Mutations in a minibinder against Penicillium 3-hydroxyanthranilate 3,4-dioxygenase

Target sequence: METPSTSSIPGPIALSSWLAANADSLEPPVNNKCLYSGKDFILMAVGGPNTRNDYHINETEEWFYQIKGDMLLKIVENDTFRDVIIREGETFVVPGNTPHSPRRYGDTIGLVMECTRPPQMIDRIRWYCENQEAHRGIPTIIREESFYCEDIEVQLKQVVNEWIENEDRRRCTACGHIAPPY

Starting binder: SDDEIRDIYDRARDILDQMREVDNSDHSGDSADIEQQLVQQLNKLQVELFLNVPDGSDGDDFHLSSQLFYAFLI

Predicted starting complex, target first:
């Protein structure tokens, strides 16, 4: 049983005021700030621009909502690349185990909610070959790494650094194309 | 290091200023190419910041290390 806190439940957040006060965190190089992080879920405000080429695979759902401006969420659904435009005022849910790569533009603001993951749950990072003509548009993986969530912060840095610094790790074995590091 | 982190923020600010200048000018095809190049530099800086921020931040607050970590997961 949870032991109740002696402090009171925080009051509501006036979202528009909060976004104005935290605008710097919603710009590069950081691009996000957490409104809530607790036992069951994490709620983040996310800005742009940000168009990195990595895909993330989370075992749980992620919810997206665009407060200001549009974003592009690239996903892989049924072994097919799909571009999902999430327009201002729209929401979208990415089911668990769906590779996705957000493309966010300047002067945009969204919310992302995702489940708080238990330590033994697995996240994956994945990079696809960008030479789609060579593969007739079929998503072709260059590299994928899996992490237990308890270990991911340290292991992710190592994987990302190796991807950036080692051209051979970015080479598609099927067509020879070398992916950009970003 | 703190110096490397500050340099990354300074470079990001410079790039954001350049993007604002491009947005305020007449929009030609060259403007779209320039913006794309500037965004690629911002992608690089976000990754550089992630790699340079120390692990083991205080565990009770949502800290910069956690913010950058989540940028890869959302």
């Amino acid at each position: 049983m949870e032991t109740p806190s002696t402090s009171s439940i925080p009051g509501p957040i006036a979202l528009s005021s909060w976004l104005a006060a935290n605008a710097d965190s919603l710009e590069p190089p950081v691009n996000n700030k957490c409104l809530y992080s607790g036992k069951d879920f994490i709620l983040m405000a996310v800005g742009g621009p940000n168009t990195r080429n990595d895909y993330h695979i989370n075992e749980t759902e992620e919810w997206f909502y665009q407060i200001k401006g549009d974003m592009l969420l690239k996903i892989v659904e049924n072994d097919t690349f799909r571009d999902v435009i999430i327009r201002e005022g729209e929401t979208f849910v990415v089911p668990g185990n769906t590779p996705h790569s957000p493309r966010r533009y300047g002067d945009t603001i969204g919310l992302v909610m995702e489940c708080t993951r238990p330590p033994q749950m697995i996240d994956r990072i994945r990079w696809y070959c960008e030479n789609q003509e060579a593969h007739r548009g079929i998503p072709t993986i260059i590299r994928e790494e899996s992490f237990y969530c308890e270990d991911i912060e340290v292991q992710l840095k190592q994987v990302v650094n190796e991807w950036i610094e080692n051209e051979d790790r970015r080479r598609c074995t099927a067509c020879g194309h070398i992916a950009p590091p970003y | 290091s703190d110096d490397e982190i500050r340099d990354i923020y300074d470079r990001a600010r410079d790039i954001l200023d350049q993007m604002r200048e491009v947005d305020n000018s007449d929009h030609s095809g060259d403007s779209a190419d320039i913006e794309q190049q500037l965004v690629q530099q911002l992608n690089k800086l976000q990754v550089e910041l992630f790699l340079n921020v120390p692990d083991g931040s205080d565990g009770d607050d949502f800290h910069l290390s956690s913010q950058l970590f989540y940028a890869f997961l959302i």

All structures here are modeled, and every effect on binding is a prediction rather than a measurement.

1. Q40F, L42N and F69E are predicted to be strongly unfavorable relative to the starting binder. In helix 2, Q40 originally grazes target T51 and Y182, and L42 packs against target P28 and P49. In helix 3, F69 rests on target I152, E153 and L156. The variant has no reliable pose, so explanations are tentative: asparagine may suit the prolines poorly, and glutamate may repel target E153.

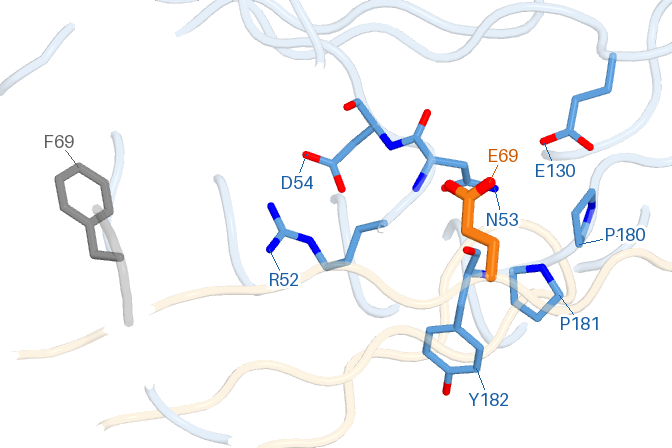
F69E, with the variant laid onto the earlier pose near target R52, D54 and Y182; old side chains are gray, new ones orange and target residues blue. Throughout, dashed lines are the polar contacts of just the one model drawn; the discussion ignores those that don't recur across predictions.

2. The prediction is that V39L, L42K and F72Y weaken binding. Binder positions 39 and 42 both lose target P49, although K42 hydrogen-bonds to target N50. Y72, in helix 3, keeps the phenylalanine's contacts with target R52, D54, L156 and V160 and adds I125. Poorer nonpolar cover of the proline could contribute, as could the new hydroxyl.

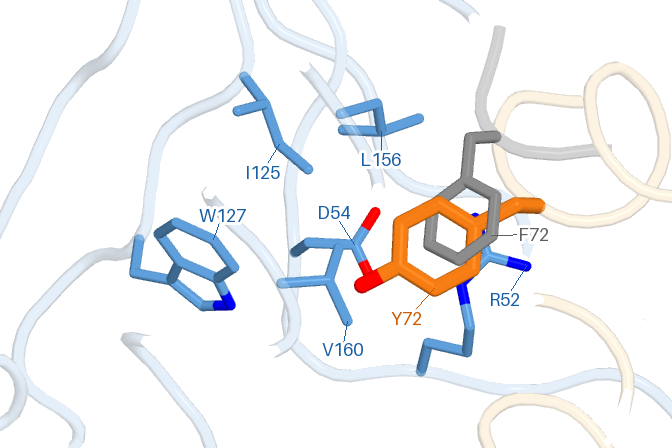
F72Y with target R52, D54, I125, L156 and V160.

3. With I8L, L73V and I74T, modeled engagement of the target wanes. L8, in helix 1, loses target P29. The shorter V73 still touches target H56 but gives up its backbone hydrogen bond there and its packing on target I152. Terminal T74 keeps target M44 and V112 but loses V46. Reduced hydrophobic contact plausibly outweighs the new backbone hydrogen bonds, including one to target R104.

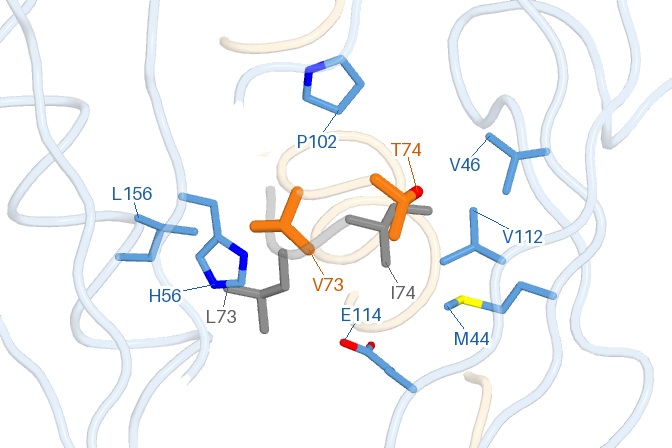
I74T and L73V with target M44, V46, H56 and V112.

4. With R13K, M19Y and D55V, the binder is predicted to outperform the starting design. In helix 1, position 13 has no steady contact before or after, while Y19 keeps methionine's packing on target P49 and adds packing and a hydrogen bond to the backbone of target G106. Loop residue D55 forms a salt bridge with target K157 but lies near the like-charged E153; valine instead packs on both and on target V154. Relieved repulsion and the tyrosine's reach may each help. All three mutations are carried forward in the running best.

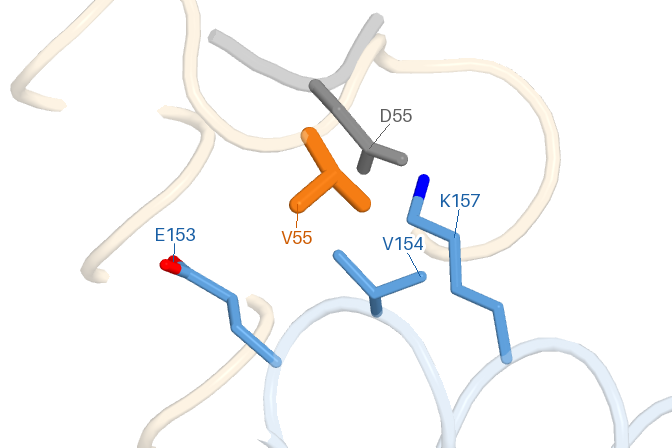
D55V with target E153, V154 and K157.

5. K44E, Q46R and Q67N have essentially no predicted effect. In helix 2, position 44 packs on target Y182 with either charge. R46 stays against target P29 but loses glutamine's hydrogen bonds to target P29, V30, N50 and R52. In helix 3, N67 keeps a backbone hydrogen bond to target N32, leaves V30 and bonds to the backbone of C34. The lost bonds appear dispensable or compensated, and the running best stands.

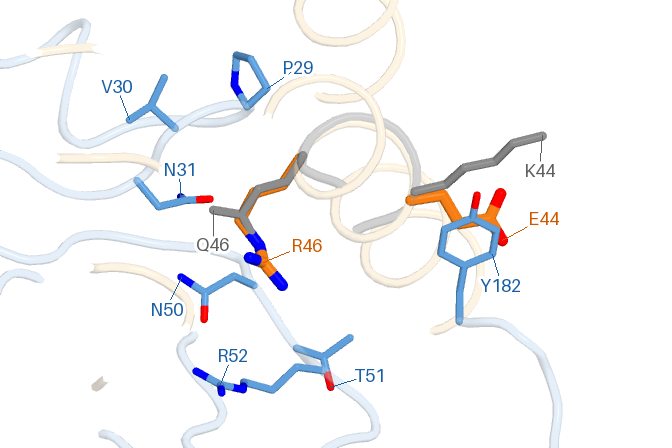
Q46R and K44E with target P29, V30, N50, R52 and Y182.

6. N43W, Q46Y and L73Q are expected to leave binding about unchanged. W43, in helix 2, trades asparagine's hydrogen bonds with target T51 for one with N53 and adds packing on target Y182. Y46 only brushes target P29 and V30, and Q73 keeps the backbone bond to target H56 without packing on it. The tryptophan's broad surface may offset these losses.

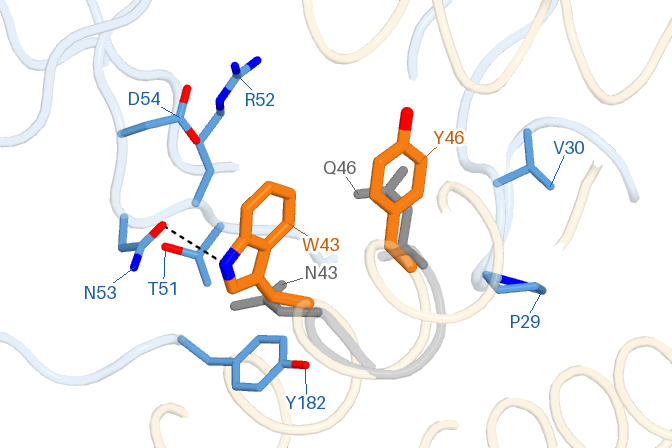
N43W and Q46Y with target P29, V30, T51, N53 and Y182.

7. With L51P, F69Y and F72E, predicted engagement falls sharply, and no dependable pose emerges. In the running best, L51 packs on target K157 and N161, and F69 on target I152, E153 and L156. Proline may distort the end of helix 2, while E72 would replace an aromatic ring with a negative charge beside target D54 and the nonpolar L156 and V160. The part played by Y69 cannot be separated.

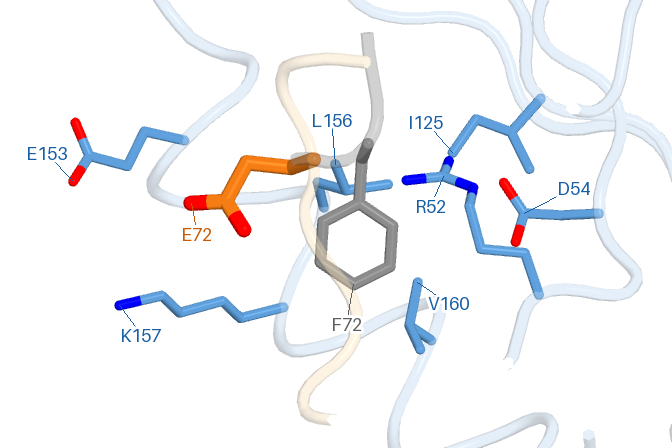
F72E with target R52, D54, L156 and V160.

8. The L51Q, P54S and A71G variant underperforms the running best in the model. Q51 hydrogen-bonds to the backbone of target K157 but loses N161. Loop position 54 only skims target K157 either way, and position 71 keeps its backbone bond to target R52. Binder F50 also loses target V160. Thinner packing on this target helix, or added flexibility from serine and glycine, may be responsible.

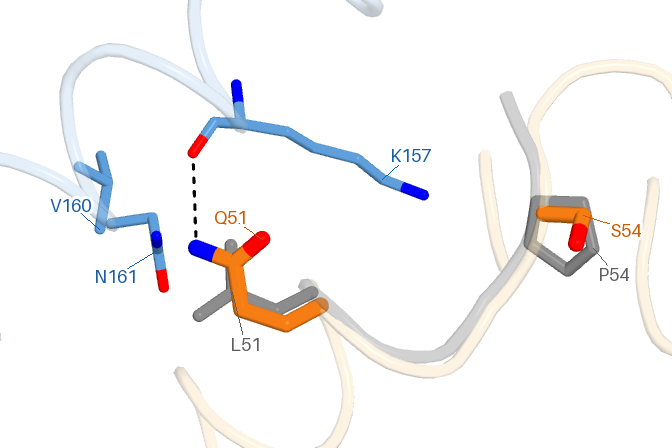
L51Q and P54S with target K157, V160 and N161.

9. A12V, K44R and L49V are computed to be unfavorable. V12, in helix 1, adds target P28 to its contact with P29, while R44 and V49, in helix 2, keep target Y182 and P29, respectively. Binder Q46 loses hydrogen bonds to target V30 and N50, but such losses are tolerated in steps 5 and 6. The contacts do not explain this result.

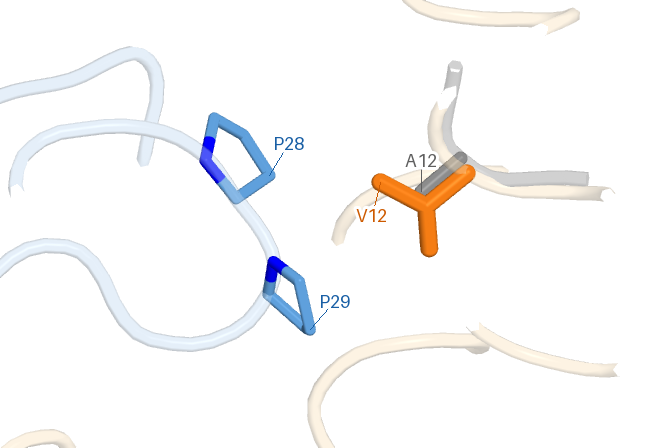
A12V with target P28 and P29.

10. The model suggests that I8M, V47A and Q67N weaken binding. M8 loses target P29, as L8 does in step 3, hinting that isoleucine's branched shape fits best. A47, in helix 2, retains target Y182 but no longer reaches I164, and N67 keeps only one of the hydrogen bonds to target N32. New salt bridges from binder K13 to target D24 and E27 apparently fail to compensate.

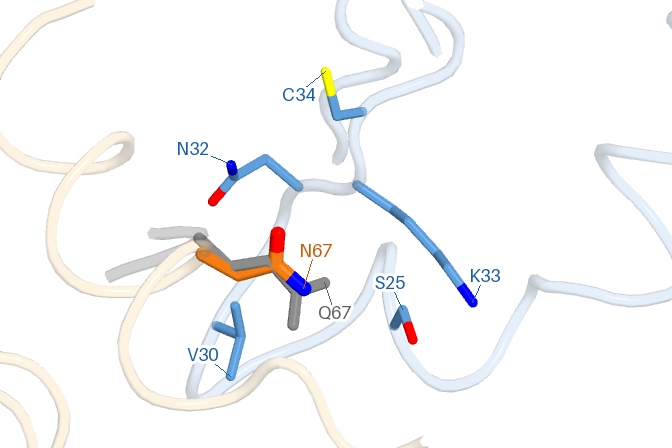
Q67N with target V30, N32, K33 and C34.

11. With D2E, H27P and Q67N, predicted engagement persists largely unchanged. Position 2 in helix 1 and position 27 in a loop make no steady target contact before or after. N67 shifts from target V30 toward K33 and C34 while keeping its backbone bond to N32, which suggests that either amide can serve here.

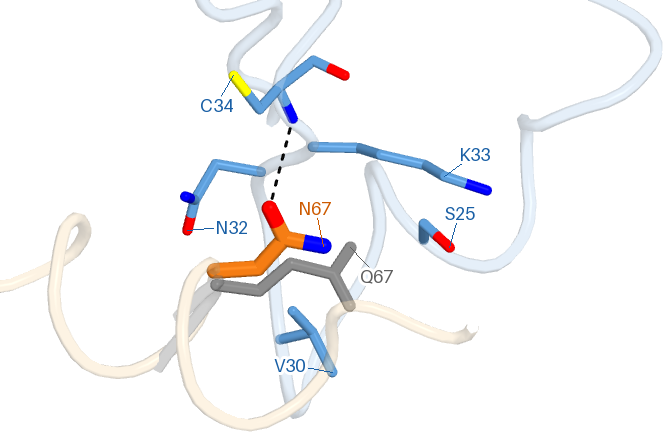
Q67N beside target N32, K33 and C34.

12. With V47L, F50N and L51Q, the binder is predicted to fall far short of the running best, and its pose is uncertain. The original helix 2 residues cover target L156, K157, V160, N161, I164 and Y182. Making two of them polar probably undoes this hydrophobic patch. Since L51Q still permits a pose in step 8, suspicion falls on F50N, V47L or the combination.

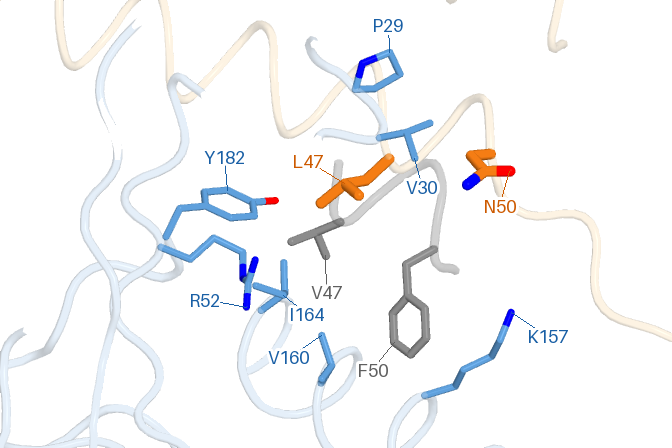
V47L and F50N, with the variant laid onto the earlier pose, near target K157, V160, I164 and Y182.

13. V39A, L49V and Q67N are roughly neutral in the prediction. A39 loses target P49 and scarcely reaches T51, V49 still packs on target P29, and N67 again bonds to target N32 and C34. In hindsight, L49V alone is unlikely to explain step 9, nor does the lost contact at position 39 readily explain step 2.

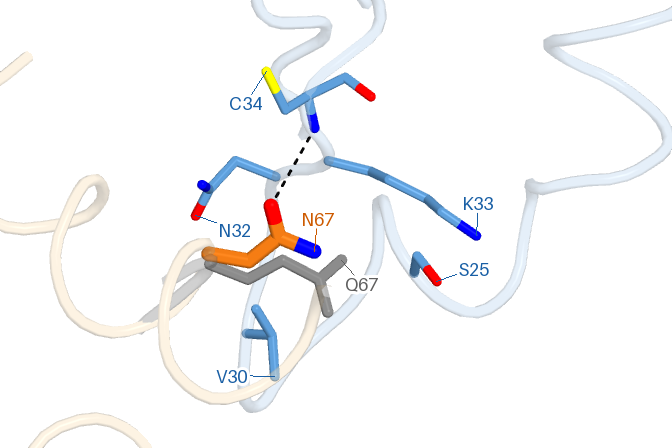
Q67N with target S25, V30, N32, K33 and C34.

14. L49Q, L68F and F69R are expected to weaken binding. Q49 keeps target P29, whereas F68, in helix 3, loses leucine's faint contact with it. R69 touches target E153 without a salt bridge and loses I152 and L156. Binder Q67 also loses its backbone bond to target N32. A long, charged side chain may fit poorly beside this partly nonpolar surface.

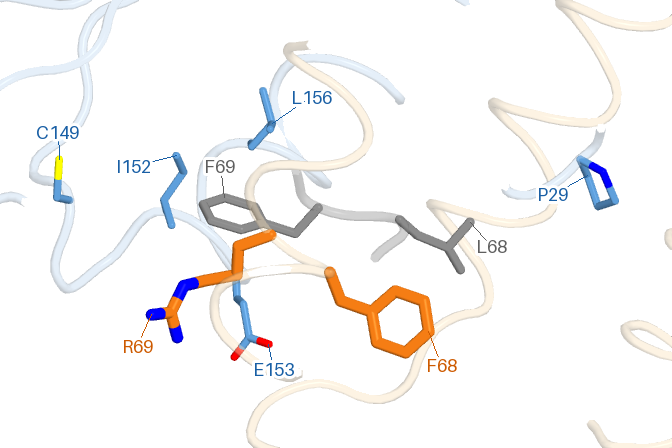
F69R and L68F with target P29, I152, E153 and L156.

15. With R20Y, N43S and F69A, modeled engagement intensifies. Y20, in helix 1, exchanges a salt bridge with target E27 for packing on G106 and a hydrogen bond to the backbone of D107. The smaller S43 keeps a bond to the backbone of target T51, gains one to N50 and leaves R52. A69 touches only target E153, so the ring's contacts with I152 and L156 appear dispensable here, and binder F72 gains target I125. No mutation can be credited individually, and all three are kept.

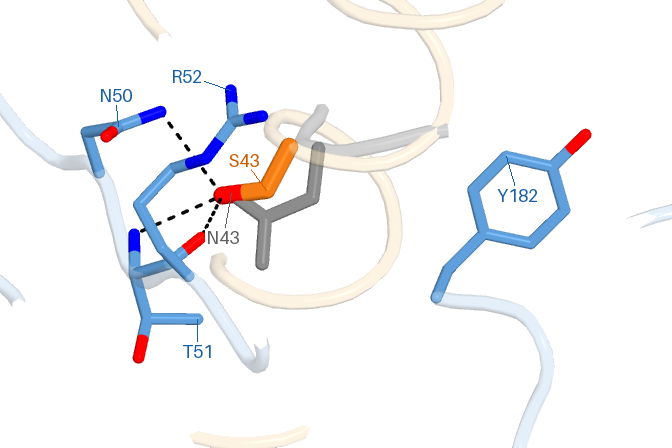
N43S with target N50, T51 and R52.

The best design overall combines steps 4 and 15 and is predicted to bind better than the start, with a confidently modeled interface.

Final binder: SDDEIRDIYDRAKDILDQYYEVDNSDHSGDSADIEQQLVQQLSKLQVELFLNVPVGSDGDDFHLSSQLAYAFLI

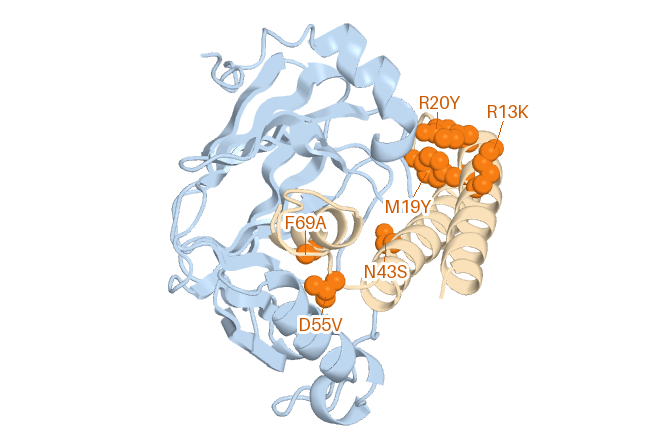
The final complex, with the target pale blue, the binder pale orange and side chains that differ from the start as orange spheres.

The predictions favor nonpolar cover of target P28, P29 and P49, supplied by binder I8, A12, L16 and L42, with tyrosines at 19 and 20 reaching the target's G106–D107 loop. Against the target helix spanning E153 to V160, they favor hydrophobic F50, L51, V55 and F72, with a small alanine at 69. Binder L73 and I74 provide packing near target H56, M44 and V46, and serine at 43 suits target N50 and T51. Positions 46 and 67 appear more tolerant.

Because every step changes several residues, the cautions are inferences. The predictions disfavor polar residues at binder positions 42, 50 and 51, proline at 51, charge at 69 or 72, and replacement of I8. Salt bridges seem expendable, as both improvements give one up while gaining packing.